Side-chain swaps in a minibinder against 2-nitropropane dioxygenase

The target is 2-nitropropane dioxygenase from Pseudomonadota, possibly just one domain of it: MQNNRISQILNIKHPIVQAPMSWLTDAHLVASVANAGGLGFLAPHAGQTTNPTSNQDVLDRMRAEIRKVKALTDKPFGVPFILSYDFSLIPLMVDLLIEEQVPVVLDNGWLDEEIYAKLKQAGIKIICRLGNPNLPDALKTQKLGADIFNERNWQF

The starting binder has 73 residues: SPSVSLELEVVVAEDDGRILFEFGPISPDREKAIELLKRGLFDPLREAGERAREEIRRRGLKSLVVRMRVEFN

The predicted pose of the binder on its target:
Amino acid sequence: MQNNRISQILNIKHPIVQAPMSWLTDAHLVASVANAGGLGFLAPHAGQTTNPTSNQDVLDRMRAEIRKVKALTDKPFGVPFILSYDFSLIPLMVDLLIEEQVPVVLDNGWLDEEIYAKLKQAGIKIICRLGNPNLPDALKTQKLGADIFNERNWQF
Amino acid sequence: SPSVSLELEVVVAEDDGRILFEFGPISPDREKAIELLKRGLFDPLREAGERAREEIRRRGLKSLVVRMRVEFN
Repeated sequence: MQNNRISQILNIKHPIVQAPMSWLTDAHLVASVANAGGLGFLAPHAGQTTNPTSNQDVLDRMRAEIRKVKALTDKPFGVPFILSYDFSLIPLMVDLLIEEQVPVVLDNGWLDEEIYAKLKQAGIKIICRLGNPNLPDALKTQKLGADIFNERNWQF
Repeated sequence: SPSVSLELEVVVAEDDGRILFEFGPISPDREKAIELLKRGLFDPLREAGERAREEIRRRGLKSLVVRMRVEFN
């Protein structure tokens, strides 16, 4: 387990991942998972108790939560780049993750070539989860160069 | 110290570039999860994961979902 390929790719001690759970997986939990040697994922609405008031508020809140994680741990953690059903946010979120130097990102099957190229150029590890895996999408994930591919969808 | 317990759903897969263990959606209480991490939650998770990997291989599965309760006193 300790010399596991996943642990080496993600630079973590244990190949144990805390799944993103919308509203619930805030910076304190994610940092606690990271400090224990696993990989924690922030989730949509992480650390929040009220709905966001705009798309900019969604981005501002996530940037703040990422910075809280960094204040609590020097270990790797992850962030999904899909935060809402408004997919126009995706390019802005990807830029945010690169700006904040987030070490690991989750793709819920967006499989966008330009996004993958940008993330890889930034040295960010990519975990891809497919909710309805099929051979064409699995091959595309491999071609795009996802670092880790998982056929089970994590619930939000 | 008071007893702390948590129910977890753990997905275990083969170590071939897939995540071996992930835990979530049955963990609704952040403070309990954080306390269990301080008390060594990953030890029973690793033990359950090793048993599940043997079952995966014995049954020819690709993955296994384990529901488990972890309790520390």

The site centres on target residues P15 to A19, whose backbone pairs with the binder's second strand. The binder's helices cover a neighbouring patch, from target W23 to G38. All structures and binding outcomes here come from computation, and none from an assay. Each mutant is made from the best design so far, called the template, and compared with it.

With V to K at position 11, predicted affinity falls. The valine, on the binder's first strand, rests against target R152. The mutant has no reliable placement on the target, so the contacts cannot say what the lysine disturbs.

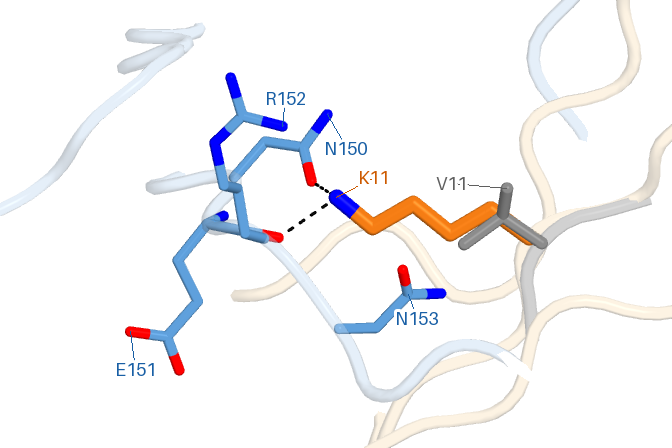
V to K at position 11, with the old side chain gray, the new one orange and target N150 to N153 blue. Throughout, dashed lines are the polar contacts of just the one model drawn; the text counts only contacts that most of the models share.

Swapping E to Q at position 22 destabilizes the modelled complex. This second-strand glutamate forms a salt bridge with target R129, touches target V17 and W154, and hydrogen bonds to the latter. Glutamine is similar in shape but uncharged; without a dependable model of the mutant, the cause stays open.

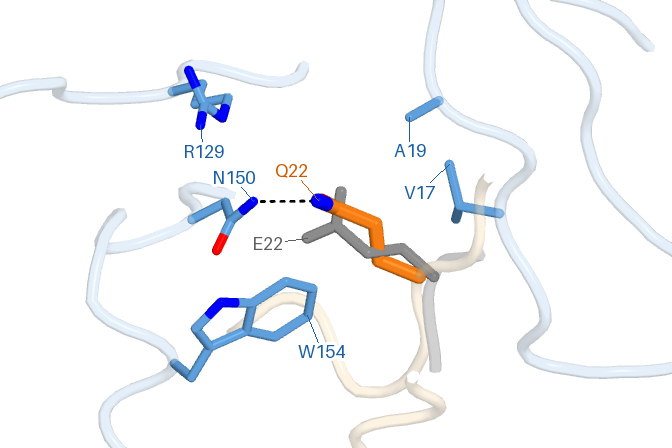
E to Q at position 22, with target V17, R129 and W154.

The predicted effect of E to F at position 22 is about neutral. Phenylalanine keeps only the contact with target V17, and binder D15 and I19 lose some packing. The salt bridge therefore looks dispensable, though the contacts don't explain why phenylalanine outdoes glutamine. The template stays.

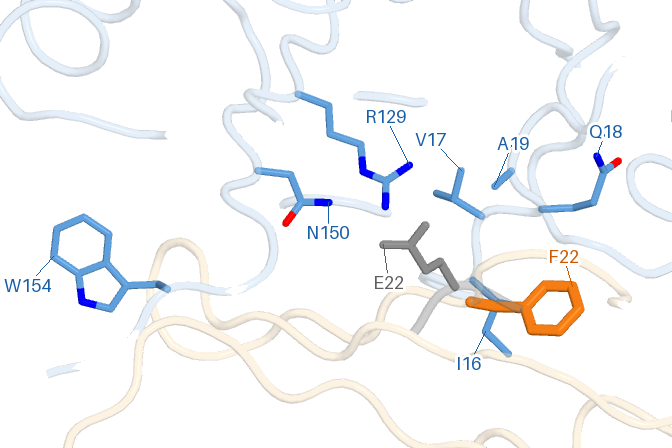
E to F at position 22, near target V17, R129 and W154.

For a mutant combining D to I at position 15, P to A at 25, R to E at 30 and K to R at 62, the computed result is a loss against the template. Binder R30, in the first helix, pairs with target D26, so glutamate could face repulsion. But binder D15 also hydrogen bonds to target N4, while P25 only grazes target M21 and K62 has no lasting partner. The mutant's position is uncertain, and no single swap can be blamed.

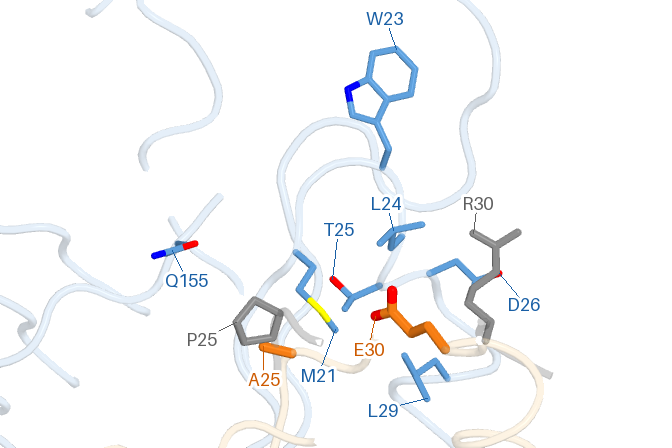
R to E at position 30 and P to A at 25, overlaid on the template's pose beside target M21, L24 and D26.

With P to A at position 28, expected affinity drops sharply, and no clear binding mode emerges. This loop proline just brushes target L24, too little to explain the loss. Its rigid ring may instead shape the turn into the binder's first helix.

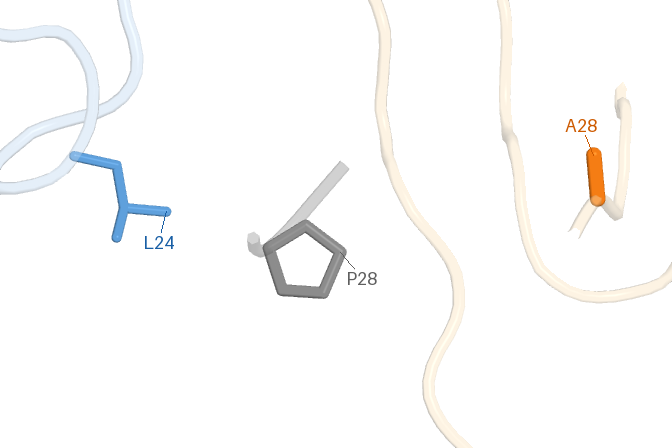
P to A at position 28, overlaid on the template's pose beside target L24.

Swapping F to L at position 42 strongly destabilizes the predicted complex, leaving its geometry unresolved. From the second helix, the ring lies against target H14, I16, A36, G37 and G38. Glycines expose backbone that a flat ring can cover, and the smaller, branched leucine probably cannot span that surface.

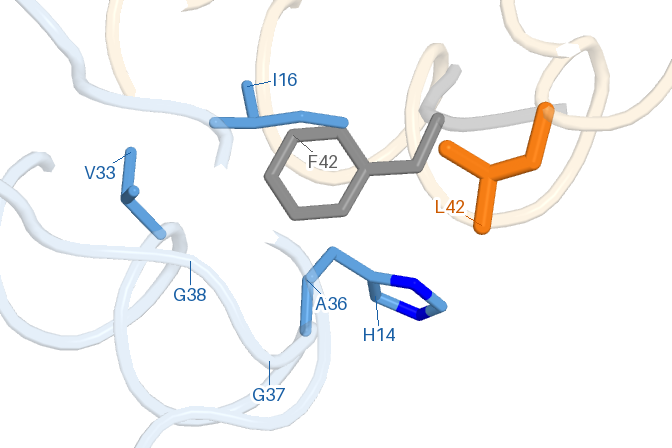
F to L at position 42, overlaid on the template's pose among target H14, I16 and A36 to G38.

The computed effect of R to Y at position 30 is strongly negative. Arginine hydrogen bonds to the backbone of target W23 and L24, lies along target L24 and D26, and pairs its charge with that aspartate. Tyrosine has neither the charge nor the several hydrogen bond donors, which may be why this mutant finds no convincing fit.

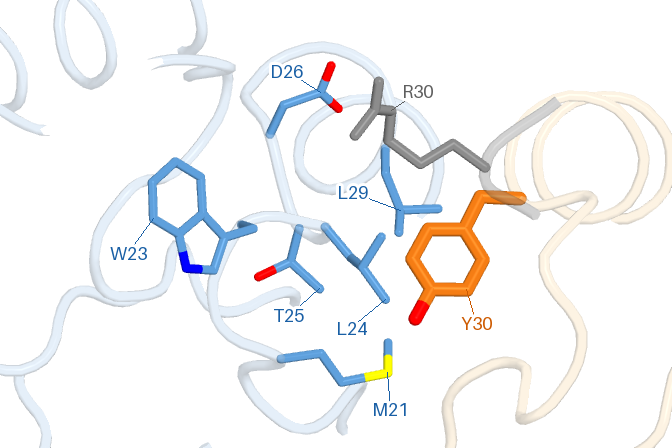
R to Y at position 30, overlaid on the template's pose beside target W23, L24 and D26.

For D to S at position 15, the prediction is a large loss relative to the template. The first-strand aspartate touches target N4 and hydrogen bonds to it. The shorter serine may miss a contact this template relies on, though the mutant's structure is too uncertain to check.

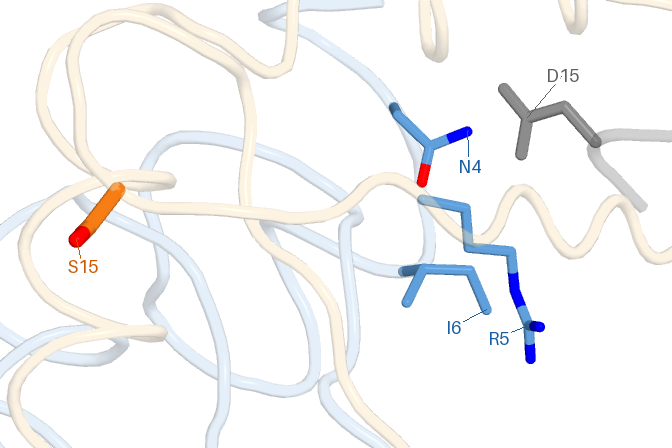
D to S at position 15, overlaid on the template's pose near target N4, R5 and I6.

With R to D at position 18, predicted affinity rises sharply. The second-strand arginine merely skims target I6 and F149. Aspartate sits against target N4 and R5, making both a salt bridge with R5 and a hydrogen bond to its backbone. Offering a negative charge to that arginine probably drives the gain.

The binder also shifts. Its D15 now pairs with target R5 too, its I19 makes a backbone hydrogen bond to target N4, and its L20 meets target I6. In exchange, D15 stops leaning on target N4, and I19 leaves target V17 and I127. This mutant becomes the template.

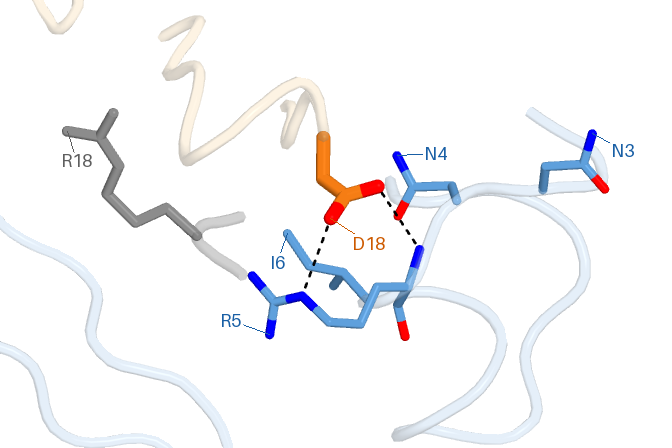
R to D at position 18, with the old binder overlaid on the new pose beside target N3 to I6.

Swapping L to A at position 20 greatly destabilizes the modelled complex. Alanine still touches target I6 from the second strand and adds target P15, while binder E22 picks up target V17. However, binder D18 loses its salt bridge, and binder P28 and R30 lose packing against target L24 and D26, respectively. Leucine's bulk seems to help seat the whole binder.

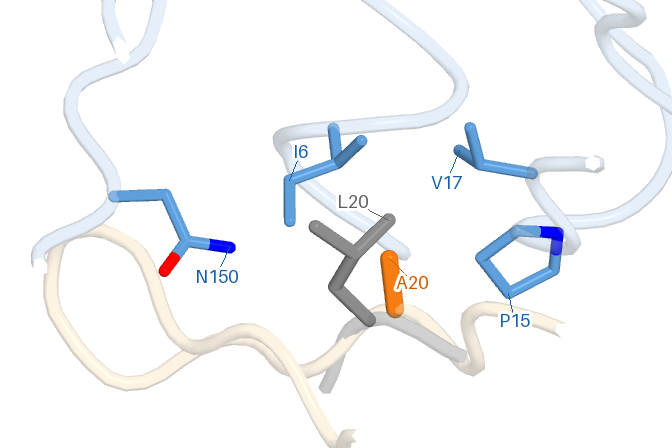
L to A at position 20, with target I6, P15 and V17.

The expected effect of I to T at position 19 is strongly negative, with no trustworthy bound structure. In this template, the isoleucine's contact is a backbone hydrogen bond to target N4, which threonine could also make. The contacts thus don't explain the loss; perhaps the hydrophobic side chain supports the binder's own strand.

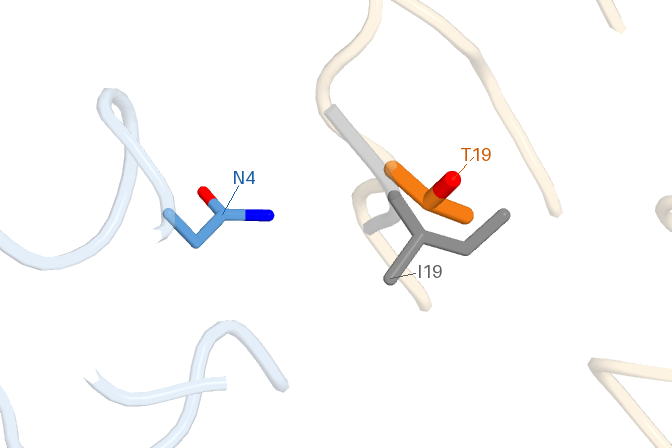
I to T at position 19, beside target N4.

For F to N at position 23, the computed result is a large loss, and the mutant cannot be placed reliably. Phenylalanine lies against target I16, V17 and Q18 while its backbone pairs with target V17 and A19. A small polar side chain probably removes the hydrophobic cover that steadies this pairing.

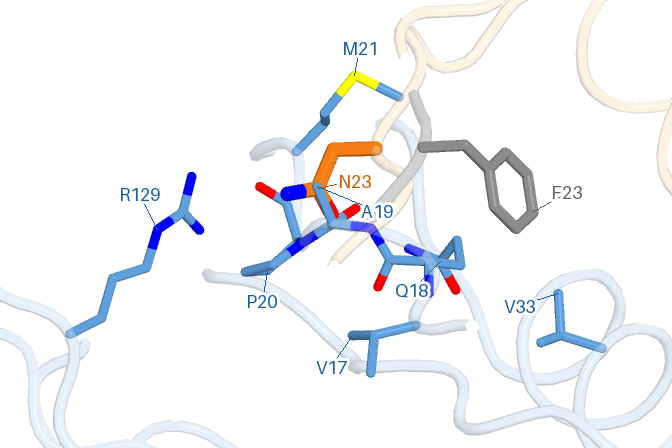
F to N at position 23, overlaid on the template's pose with target V17, Q18 and A19.

With F to I at position 21, modelled affinity climbs substantially. Both residues pair with the backbone of target P15 and V17 and touch target I16, but isoleucine gives up the ring's packing against target M1 and P15. Elsewhere, binder V11 reaches target W154, binder D15 gains a backbone hydrogen bond to target R5, and binder F42 contacts target G37. Beta-branched residues favor strands, so isoleucine may hold the pairing in better shape. The swap is carried forward.

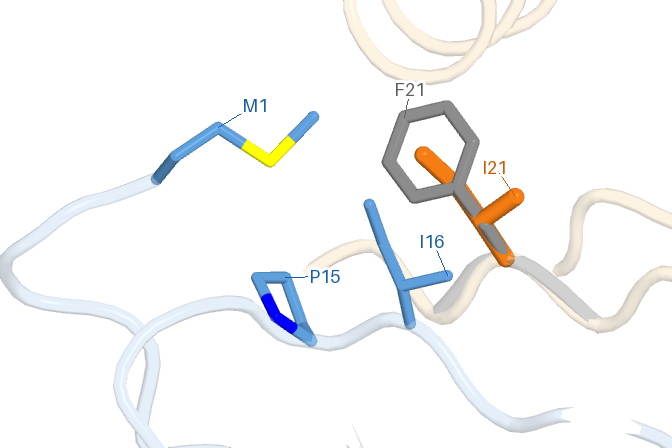
F to I at position 21, with target M1, P15 and I16.

Combining F to Y at position 23, R to A at 30, A to G at 33 and L to Q at 45 severely destabilizes the predicted complex, and no firm arrangement emerges. Tyrosine adds a hydroxyl to a packed ring, and alanine removes arginine's polar contacts. Glycine can loosen the first helix near target L29, while glutamine puts a polar group where leucine meets target I16. Any of these could contribute.

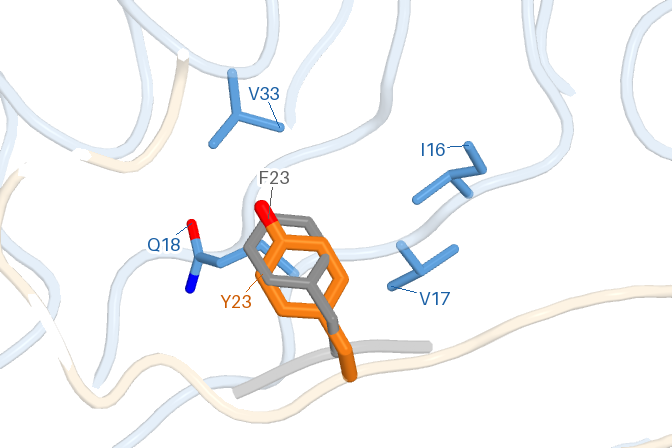
F to Y at position 23, with target I16, V17, Q18 and V33.

On the current template, the predicted effect of V to K at position 11 is roughly neutral, so the template is kept. Both side chains rest on target W154, lysine presumably through its hydrocarbon stem. The same swap hurt when the valine lay against target R152, suggesting that its cost depends on the surroundings.

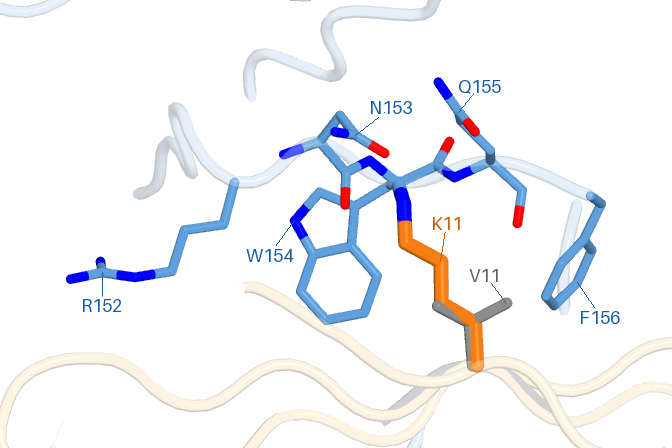
V to K at position 11, beside target R152 to F156.

For V to K at position 11 together with A to S at 13, D to I at 15 and L to V at 37, the computed result is a gain over the template. Lysine keeps target W154 and now hydrogen bonds to target N153 and the backbone of target E151. Serine hydrogen bonds to target N150, where alanine had no steady partner. Isoleucine trades aspartate's bonds to target R5 for packing against target I6, and valine touches target S32 and V33 as leucine did.

Binder E9 also gains contacts with target W154 and Q155, while binder I34 loses target S32. Closer engagement of the target's C-terminal tail plausibly explains the improvement, but no swap earns the credit alone. All four are kept.

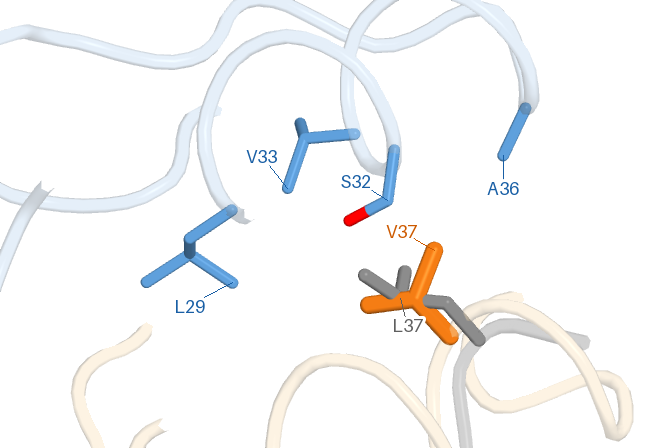
L to V at position 37, with target L29, S32, V33 and A36.

That mutant is the best overall, with a confidently modelled interface and far better predicted binding than the start. It differs from the start by K11, S13, I15, D18, I21 and V37: SPSVSLELEVKVSEIDGDILIEFGPISPDREKAIELVKRGLFDPLREAGERAREEIRRRGLKSLVVRMRVEFN

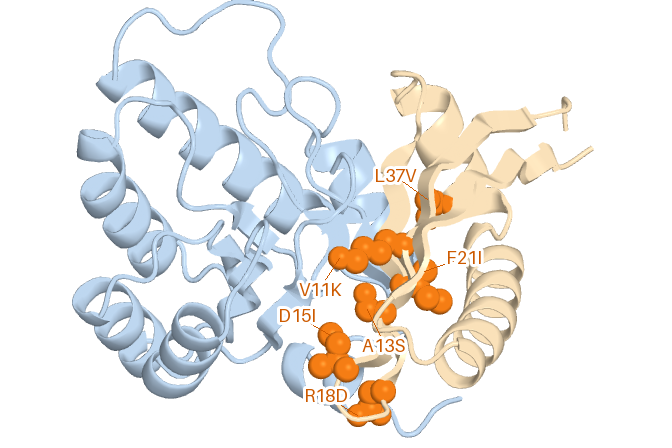
The whole final complex, with the target pale blue, the binder pale orange and side chains that differ from the start as orange spheres.

The predictions favor a binder strand paired with target P15 to A19, carrying isoleucine at 19 and 21, leucine at 20 and phenylalanine at 23, with aspartate at 18 facing target R5. On the helical side, they favor proline at 28, arginine at 30 for target D26 and the nearby backbone, and phenylalanine at 42 over target I16 and A36 to G38. Hydrogen-bonding side chains at binder positions 11 and 13 and aliphatic ones at 15 and 37 are supported only as a set.

To preserve predicted binding, avoid shrinking the binder's hydrophobic residues at 20 and 42, putting small polar ones at 19 or 23, or giving up its P28 or R30. Position 22 accepts glutamate or phenylalanine better than glutamine, and serine is a poor choice at 15, at least in the starting design.